# A nanobody against a bacterial nuclear transport factor 2 family protein

The target was a nuclear transport factor 2 family protein from bacteria: MTEQDVQDWLDAYGQAWVEGDADQAAALFSDIATYRETPFDDAMRGRGEIREYWQKNAADAQIDVEFSSQVWAVNDDTAIAGWQACFTRKASRTRVELDGTFKLVFSGGSGTLLCMRLEEWWHIRES

The starting nanobody, numbered sequentially along its chain, was: EVQLQASGGGLVQPGGSLRLSCAASGIRLYLYRMSWYRQAPGKQREVVATISGPMFIDYQDSVEGRFTISRDMAKNTVYLQMNSLKPEDTAVYFCNARDSANSRDEYWGQGTQVTVSS

The predicted pose of the binder on its target:
């Protein structure tokens, strides 16, 4: 797994977010993946829960989404990446700005790169 | 010392709107799971809305689509916009801050009364 493979995956992740497409987002994960927005809460488990989370909290709730990312390290199936995002919440009209880090673990052996585990850490501004 | 100051309650007619505010001091909002709770006379306190992390927002089924939780990090304040108010929404509303699922650091504001009647 190369840095470019991971960057391509992150670009697809960002595109799904910008387009508000929860199906496209869920398709980036394995059917048994885990997704942790914060280490303090239980992981979302499986493509279905990830899709519903994205549908409710991103696709249905946000506009004017921007995303960028940078791969910092790749070791075997694990990658560390920096990312930045901003969006407006439709209901409250608040602007959210995020600067964060992903830890990503990918499934091995497939021609298509699927994420098995996503963990994130972030700083946030919202007004 | 942590303080949560809730305000913005009042008397309103059915179908009306109110905006509650919860100004926090002694904590930073982004470190906490922030919730609004309500308690009607003779009933248990119940969660109404929660905002946490970068994207997570959840609502009690009876208020979804009518209430909106939001936060302003610069003002360190959480809001609850309540639209299409019904008599069943009459309660004392409390804000809550919790930093983990095991509830070791939990703080409550004083309540603000919301009364919906004609």
């Amino acid at each position: 797994m190369t840095e470019q493979d991971v960057q391509d995956w992150l670009d697809a992740y960002g595109q799904a977010w910008v387009e508000g497409d929860a199906d496209q987002a869920a398709a980036l994960f394995s059917d048994i993946a885990t997704y942790r927005e914060t280490p303090f809460d239980d992981a979302m488990r499986g493509r279905g829960e990830i899709r519903e989370y994205w549908q409710k909290n991103a696709a249905d709730a946000q506009i004017d989404v921007e995303f960028s990312s940078q791969v910092w390290a790749v070791n075997d199936d694990t990658a560390i990446a920096g990312w930045q995002a901003c969006f407006t919440r439709k209901a409250s009209r608040t602007r959210v700005e995020l600067d964060g880090t992903f830890k990503l673990v990918f499934s091995g052996g497939s021609g298509t790169l699927l994420c098995m585990r996503l963990e994130e850490w972030w700083h946030i501004r919202e007004s | 010392e942590v303080q949560l100051q809730a305000s913005g309650g009042g008397l309103v007619q059915p179908g009306g709107s109110l905006r509650l505010s919860c100004a926090a001091s002694g904590i930073r909002l982004y470190l906490y799971r922030m919730s609004w709770y309500r308690q009607a006379p003779g009933k248990q306190r119940e969660v109404v809305a929660t905002i946490s992390g970068p994207m997570f927002i959840d609502y009690q089924d009876s208020v979804e689509g009518r209430f909106t939780i939001s936060r302003d990090m610069a003002k360190n304040t959480v809001y609850l916009q309540m639209n299409s108010l019904k008599p069943e929404d009459t309660a004392v509303y409390f804000c809550n801050a919790r930093d983990s699922a095991n509830s070791r650091d939990e703080y409550w504001g004083q309540g603000t009364q919301v009364t919906v009647s004609s």

Every structure and every verdict on binding here came from computation, not from experiment.

## CDR2 and the neighbouring loops

The predicted effect of F56R, in the binder's CDR2, on binding was positive. The phenylalanine had only grazed target E37 and N57, whereas the arginine lay against target Y53, and binder S100 gained a hydrogen bond to target D41. A long, flexible cation probably suited a site with both an aromatic ring and a carboxylate nearby. This mutant became the incumbent, the best design so far and the base for further substitutions.

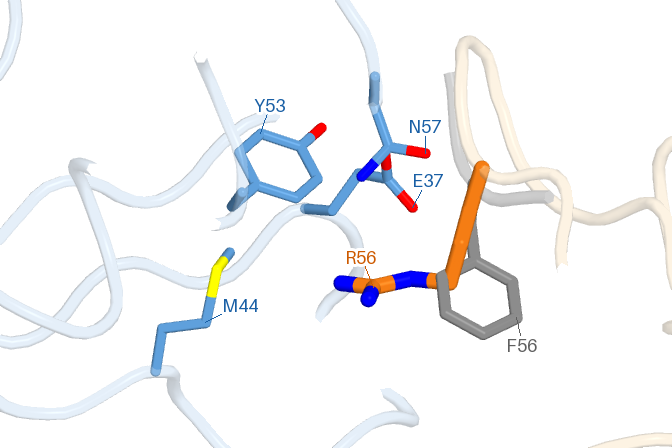
F56R, with the old side chain in gray, the new one in orange, and target E37, M44, Y53 and N57 in blue. Each close-up shows one of several predicted models, with close polar atoms joined by dashes; some don't hold up in repeat predictions, and the text doesn't count them.

What G53L in CDR2 produced, together with S100L and A101S in CDR3, was much weaker predicted binding. Binder G53 had sat lightly beside target E37, W122 and I124, while binder S100 had bonded to target D41 and binder A101 had rested on target F40. The mutant could not be placed reliably on the target, so its contacts were unknown.

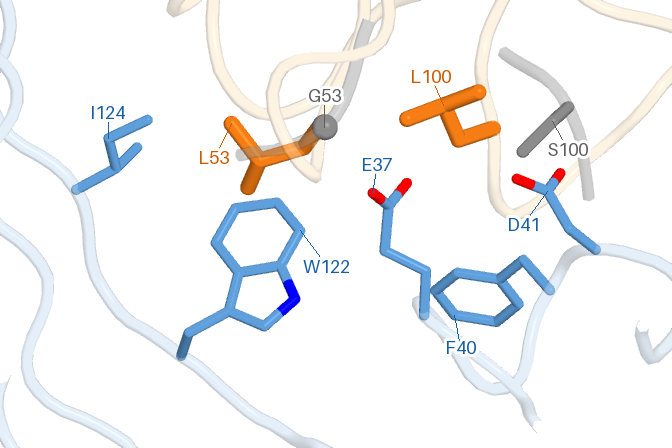
G53L and S100L laid onto the earlier design's pose, with target E37, F40, D41, W122 and I124.

Once R33Y, R56F and S100R were made, the binder was expected to grip far more loosely than the incumbent. Binder R33, in CDR1, no longer held its starting salt bridge to target D41, but the other substitutions removed side chains that engaged target Y53 and D41. No trustworthy complex emerged, and the blame could not be apportioned.

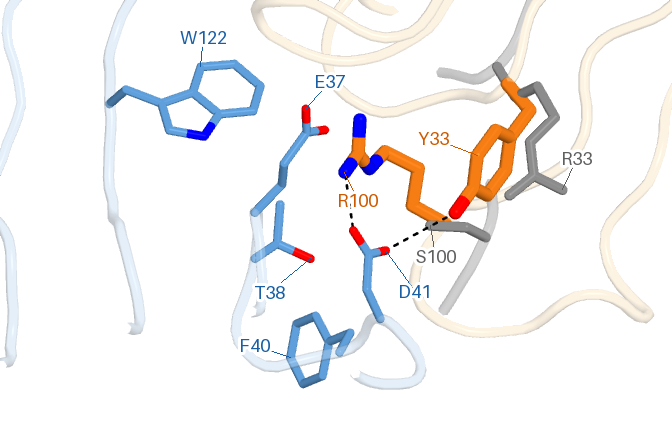
S100R and R33Y with target E37, T38, F40, D41 and W122.

The computed effect of G53V, D58S and S100D was strongly negative, leaving no dependable binding mode. Serine could not preserve the salt bridge from binder D58 to target K56. Valine may also have crowded CDR2, and the new aspartate may have repelled target D41.

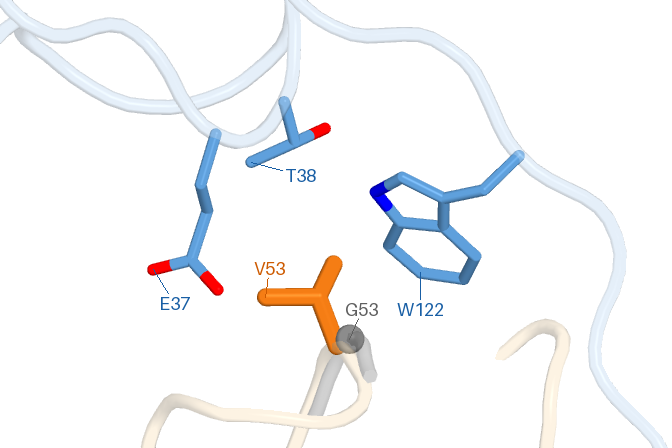
G53V with target E37, T38 and W122.

P54S, in CDR2, produced weaker predicted binding. The proline had nestled against target E37, L98 and W122, with a backbone hydrogen bond to target R89. Serine kept most of this and added hydrogen bonding to target E37, so the contacts alone did not explain the decline. Perhaps the rigid, nonpolar ring shaped the loop and covered this surface better.

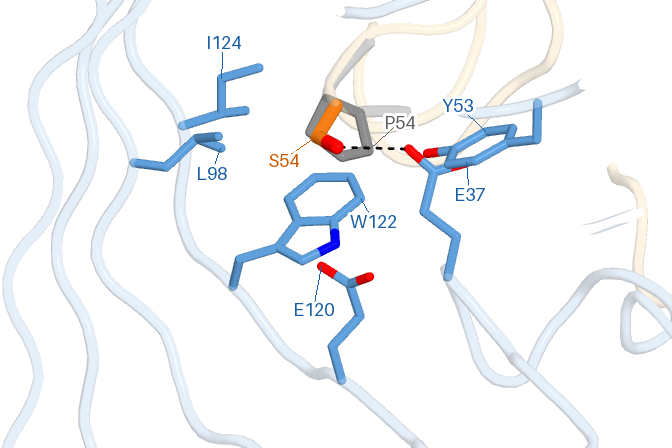
P54S with target E37, Y53, L98, E120, W122 and I124.

With Y30R, R56F and S103P in place, the modelled grip was much looser than the incumbent's, and the binder's position became uncertain. Binder Y30 had leaned on target W122 and I124, and binder R56 on target Y53. Binder S103 had no lasting contact, although a proline there could have reshaped CDR3.

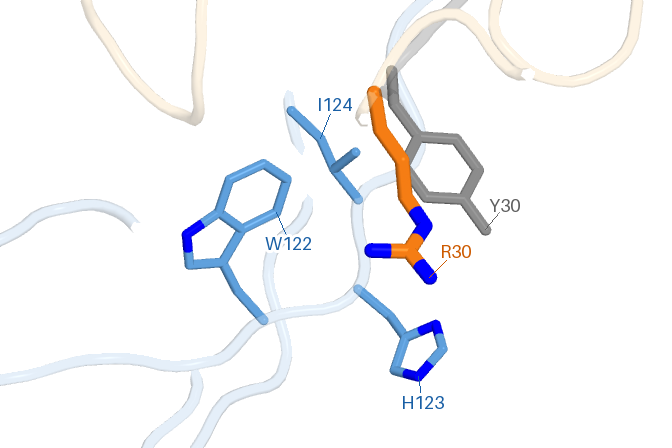
Y30R with target W122, H123 and I124.

The effect of G53L alone on predicted binding was strongly negative. Glycine had only brushed target E37, W122 and I124, yet replacing it left no credible arrangement of the complex. Glycine takes little room and permits backbone angles that other residues resist, so the loop, in this sequence context, may have been unable to accommodate leucine.

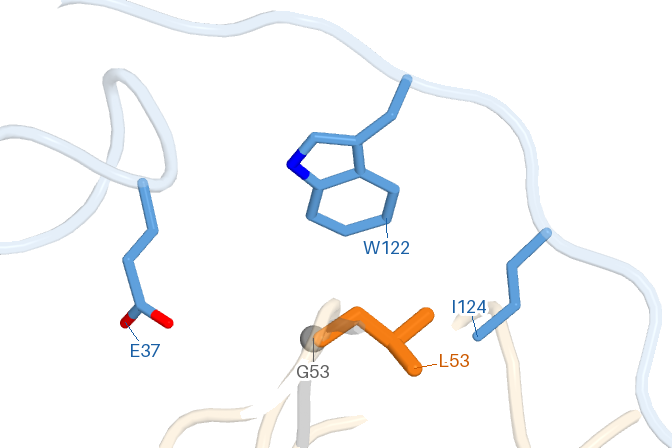
G53L with target E37, W122 and I124.

What D58E produced in CDR2 was weaker computed binding. The aspartate had formed a salt bridge with target K56, which the glutamate scarcely touched, and binder S100 lost its hydrogen bond to target D41. The charge was unchanged, so the extra methylene presumably put the carboxylate in a less useful place.

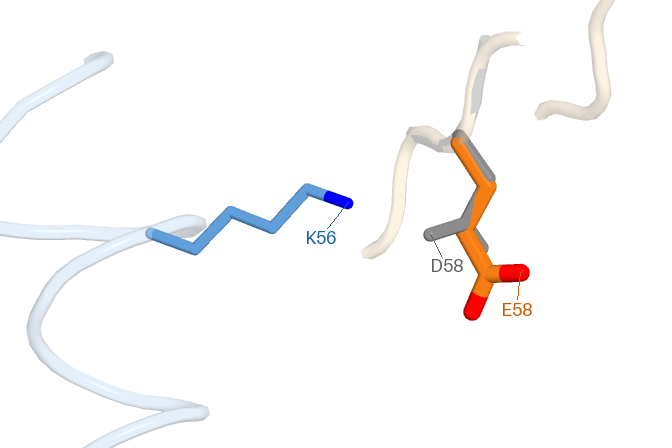
D58E with target K56.

## The target surface around F40, D41 and W122

Once Y30D and R33Y in CDR1 and A101S in CDR3 were made, the binder was predicted to grip more tightly than the incumbent. Binder Y33 lay against target D41 and hydrogen-bonded to it, where the arginine had lacked a steady partner. Binder D30 only skimmed target W122 and I124, which the tyrosine had covered, and binder S101 stayed on target F40. Elsewhere, binder M55 gained packing against target N57, while binder P54 and S100 lost their hydrogen bonds.

The new tyrosine was a plausible source of the gain, but no mutant isolated it. All three substitutions were carried forward in the new incumbent.

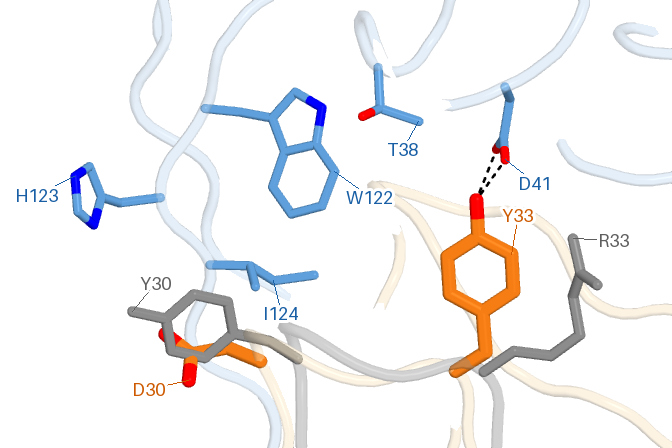
Y30D and R33Y with target T38, D41, W122, H123 and I124.

The modelled effect of S100L on binding was negative. Serine had made glancing contact with target F40, and leucine reached target F40 and W122 without settling against either. Binder M55 also lost its packing against target N57. In this setting, the larger hydrophobic side chain apparently found little surface to bury.

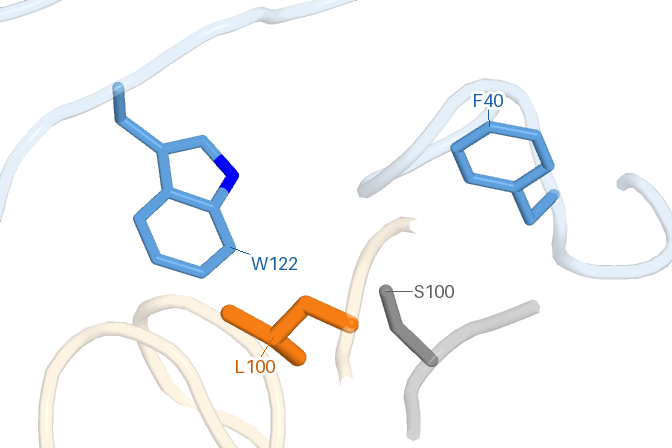
S100L with target F40 and W122.

## CDR2 and the target pocket around E37 and Y53

R28T, R56F and S100L together produced much weaker predicted binding, with no reliable placement. Binder R28, in CDR1, had no regular contact, but binder R56 by now lay against target E37 and Y53 and formed a salt bridge with that glutamate. Phenylalanine could not supply the charge, which probably added to the cost already seen for S100L.

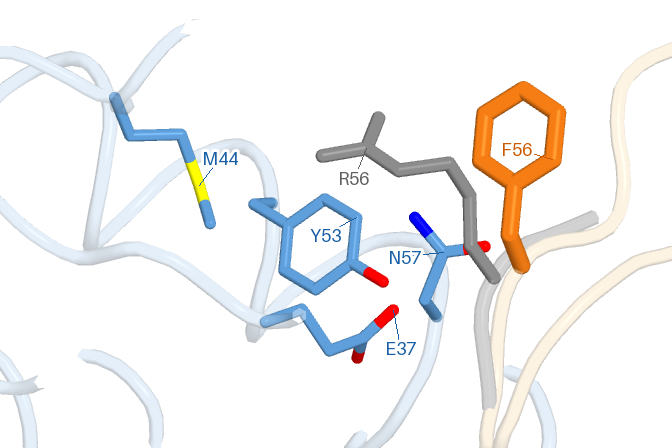
R56F with target E37, M44, Y53 and N57.

Once M55Y was made, the binder was expected to hold on about as tightly as the incumbent. Methionine had fitted against target Y53, N57, A58 and F87. Tyrosine met target W17, E37, F87 and L98 and hydrogen-bonded to target E120. Binder P54 regained its backbone bond to target R89, while binder I57 lost its own to target N57. Gains and losses seemed to cancel, and methionine was retained.

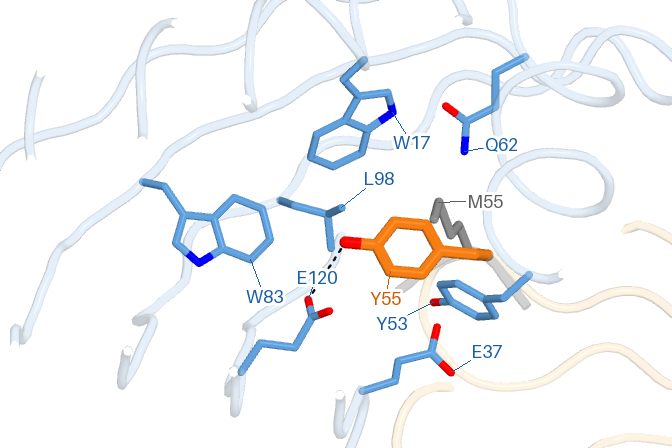
M55Y with target W17, E37, Y53, Q62, W83, L98 and E120.

The predicted effect of S52G, G53L and S100L was positive. Binder L53 packed against target E37 and T38, and binder L100 against target W122, where their predecessors had made only faint contacts. Binder G52 itself hardly met the target. Backbone hydrogen bonds formed from binder P54 to target R89 and from binder M55 to target E37, and binder framework residue E64 paired with target K56. In exchange, binder R56 lost its salt bridge, and binder M55 its packing against target N57 and F87.

Each leucine had been unfavorable alone. Glycine at binder position 52 may have freed the loop to seat them, although the CDR1 substitutions made since G53L was last tried could also have mattered. This mutant became the incumbent.

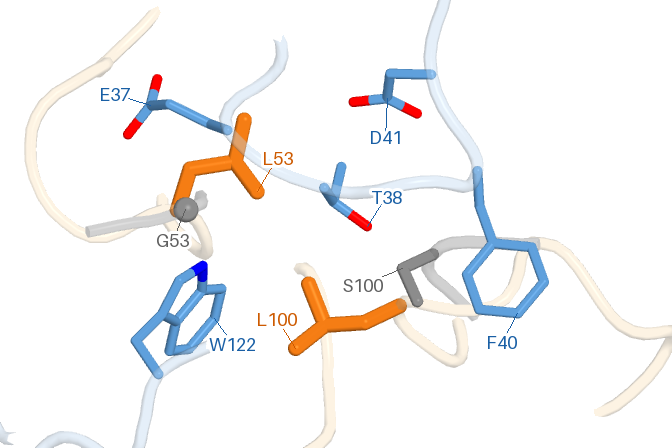
G53L and S100L with target E37, T38, F40, D41 and W122.

What D30E, G52P and S101T produced was far weaker computed binding, without a convincing complex. Binder D30 and G52 had been marginal contacts, while binder S101 had rested on target F40. Exchanging the most flexible residue for the most constrained may have distorted CDR2, though the branched threonine could have contributed.

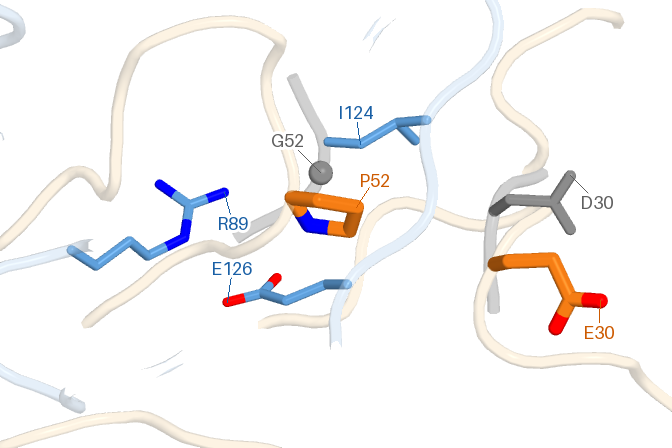
G52P and D30E with target R89, I124 and E126.

After L53G, R56F and N102D, the predicted grip was much looser than the incumbent's. Glycine gave up the packing against target E37 and T38, and phenylalanine, like the arginine before it, touched the target only lightly. In CDR3, binder D102 brought a negative charge near target D42, where asparagine had made no steady contact. Binder D58 recovered its salt bridge to target K56, but the backbone bonds from binder P54 to target R89 and from binder M55 to target E37 disappeared. Poorer loop seating and repulsion were both plausible causes.

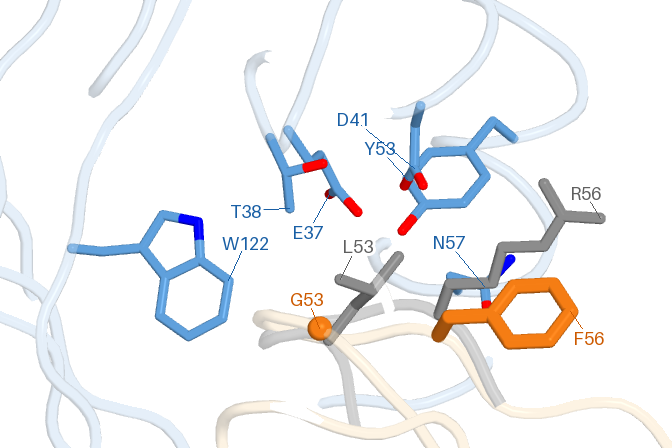
L53G and R56F with target E37, T38, D41, Y53, N57 and W122.

## The CDR1 edge and the CDR2 tip

The computed effect of D30E alone was neutral, and the incumbent stayed. Either acid merely grazed target W122 and I124, and renewed packing of binder R56 against target Y53 brought no evident benefit. This tolerance suggested that G52P or S101T had caused the earlier loss.

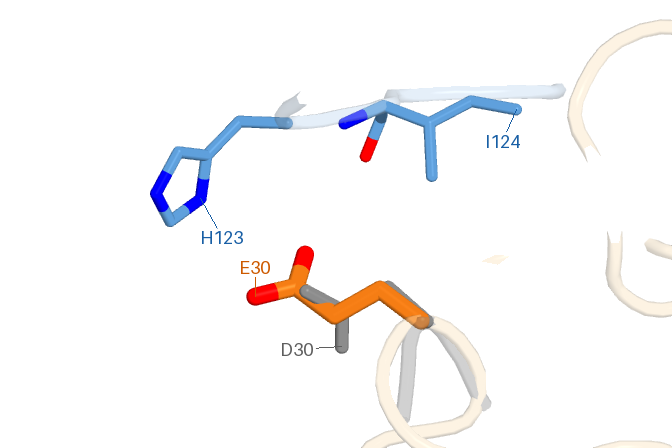
D30E with target H123 and I124.

P54F, M55R and R56T produced much weaker predicted binding, and no reliable orientation was found. Binder P54 had fitted against target L98 and W122, and binder M55 against target W17, Y53 and A58, with binder R56 only loosely engaged. A bulky ring and a charge inside this largely hydrophobic pocket probably fitted poorly, but neither was tested separately.

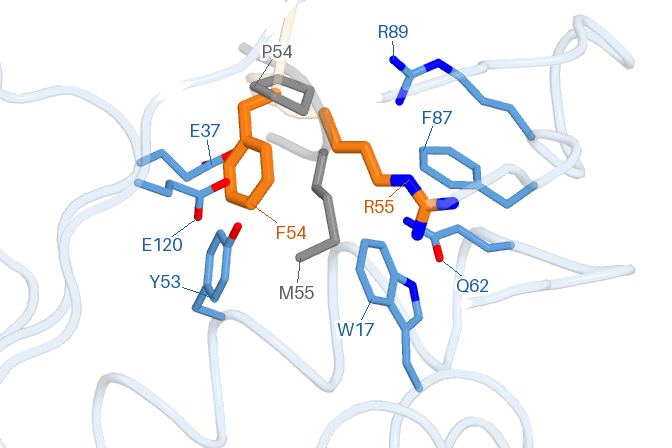
P54F and M55R laid onto the earlier design's pose, with target W17, E37, Y53, F87, R89 and E120.

## The interface as a whole

The best design was the incumbent established by S52G, G53L and S100L, which also carried F56R, Y30D, R33Y and A101S. Its interface was modelled with confidence, and its predicted binding was far better than that of the starting nanobody.

Its sequence was: EVQLQASGGGLVQPGGSLRLSCAASGIRLDLYYMSWYRQAPGKQREVVATIGLPMRIDYQDSVEGRFTISRDMAKNTVYLQMNSLKPEDTAVYFCNARDLSNSRDEYWGQGTQVTVSS

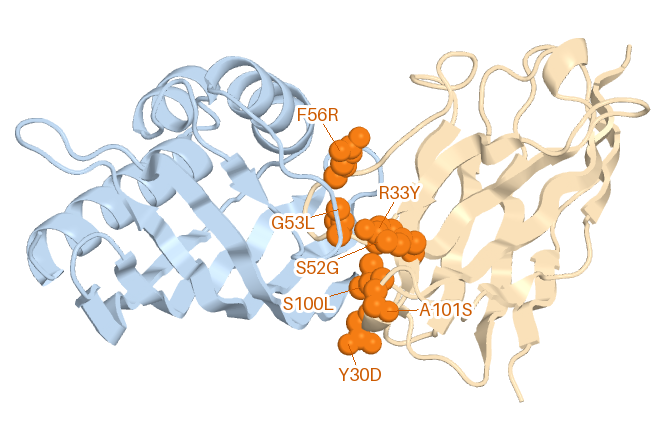
The whole final complex, with the target in pale blue, the binder in pale orange, and side chains that differ from the start as orange spheres.

The predictions favored an interface centred on CDR2. Binder P54 supplied a compact ring against target L98 and W122, and binder position 55 a large uncharged side chain, methionine or tyrosine, near target W17. The loop's backbone hydrogen-bonded to target E37 and R89. Arginine was preferred to phenylalanine at binder position 56. Leucines at binder positions 53 and 100 were favored only as a set with G52.

Around this centre, the favored binder placed a hydrogen-bonding Y33 at target D41 and a small S101 on target F40, and accepted either acid at position 30. Its framework contributed contacts that no substitution tested: binder E64 and R71 formed salt bridges with target K56 and E126, binder T68 met target A91 and S92, and binder D72 and M73 lay along the target strand from I124 to S127.

The predictions disfavored serine at binder position 54, lengthening D58, and enlarging position 53 while S52 remained. Less certainly, because the substitutions came in groups, they also argued against proline at binder position 52, a bulky ring at 54, a charge at 55, and acidic CDR3 side chains beside target D41 and D42.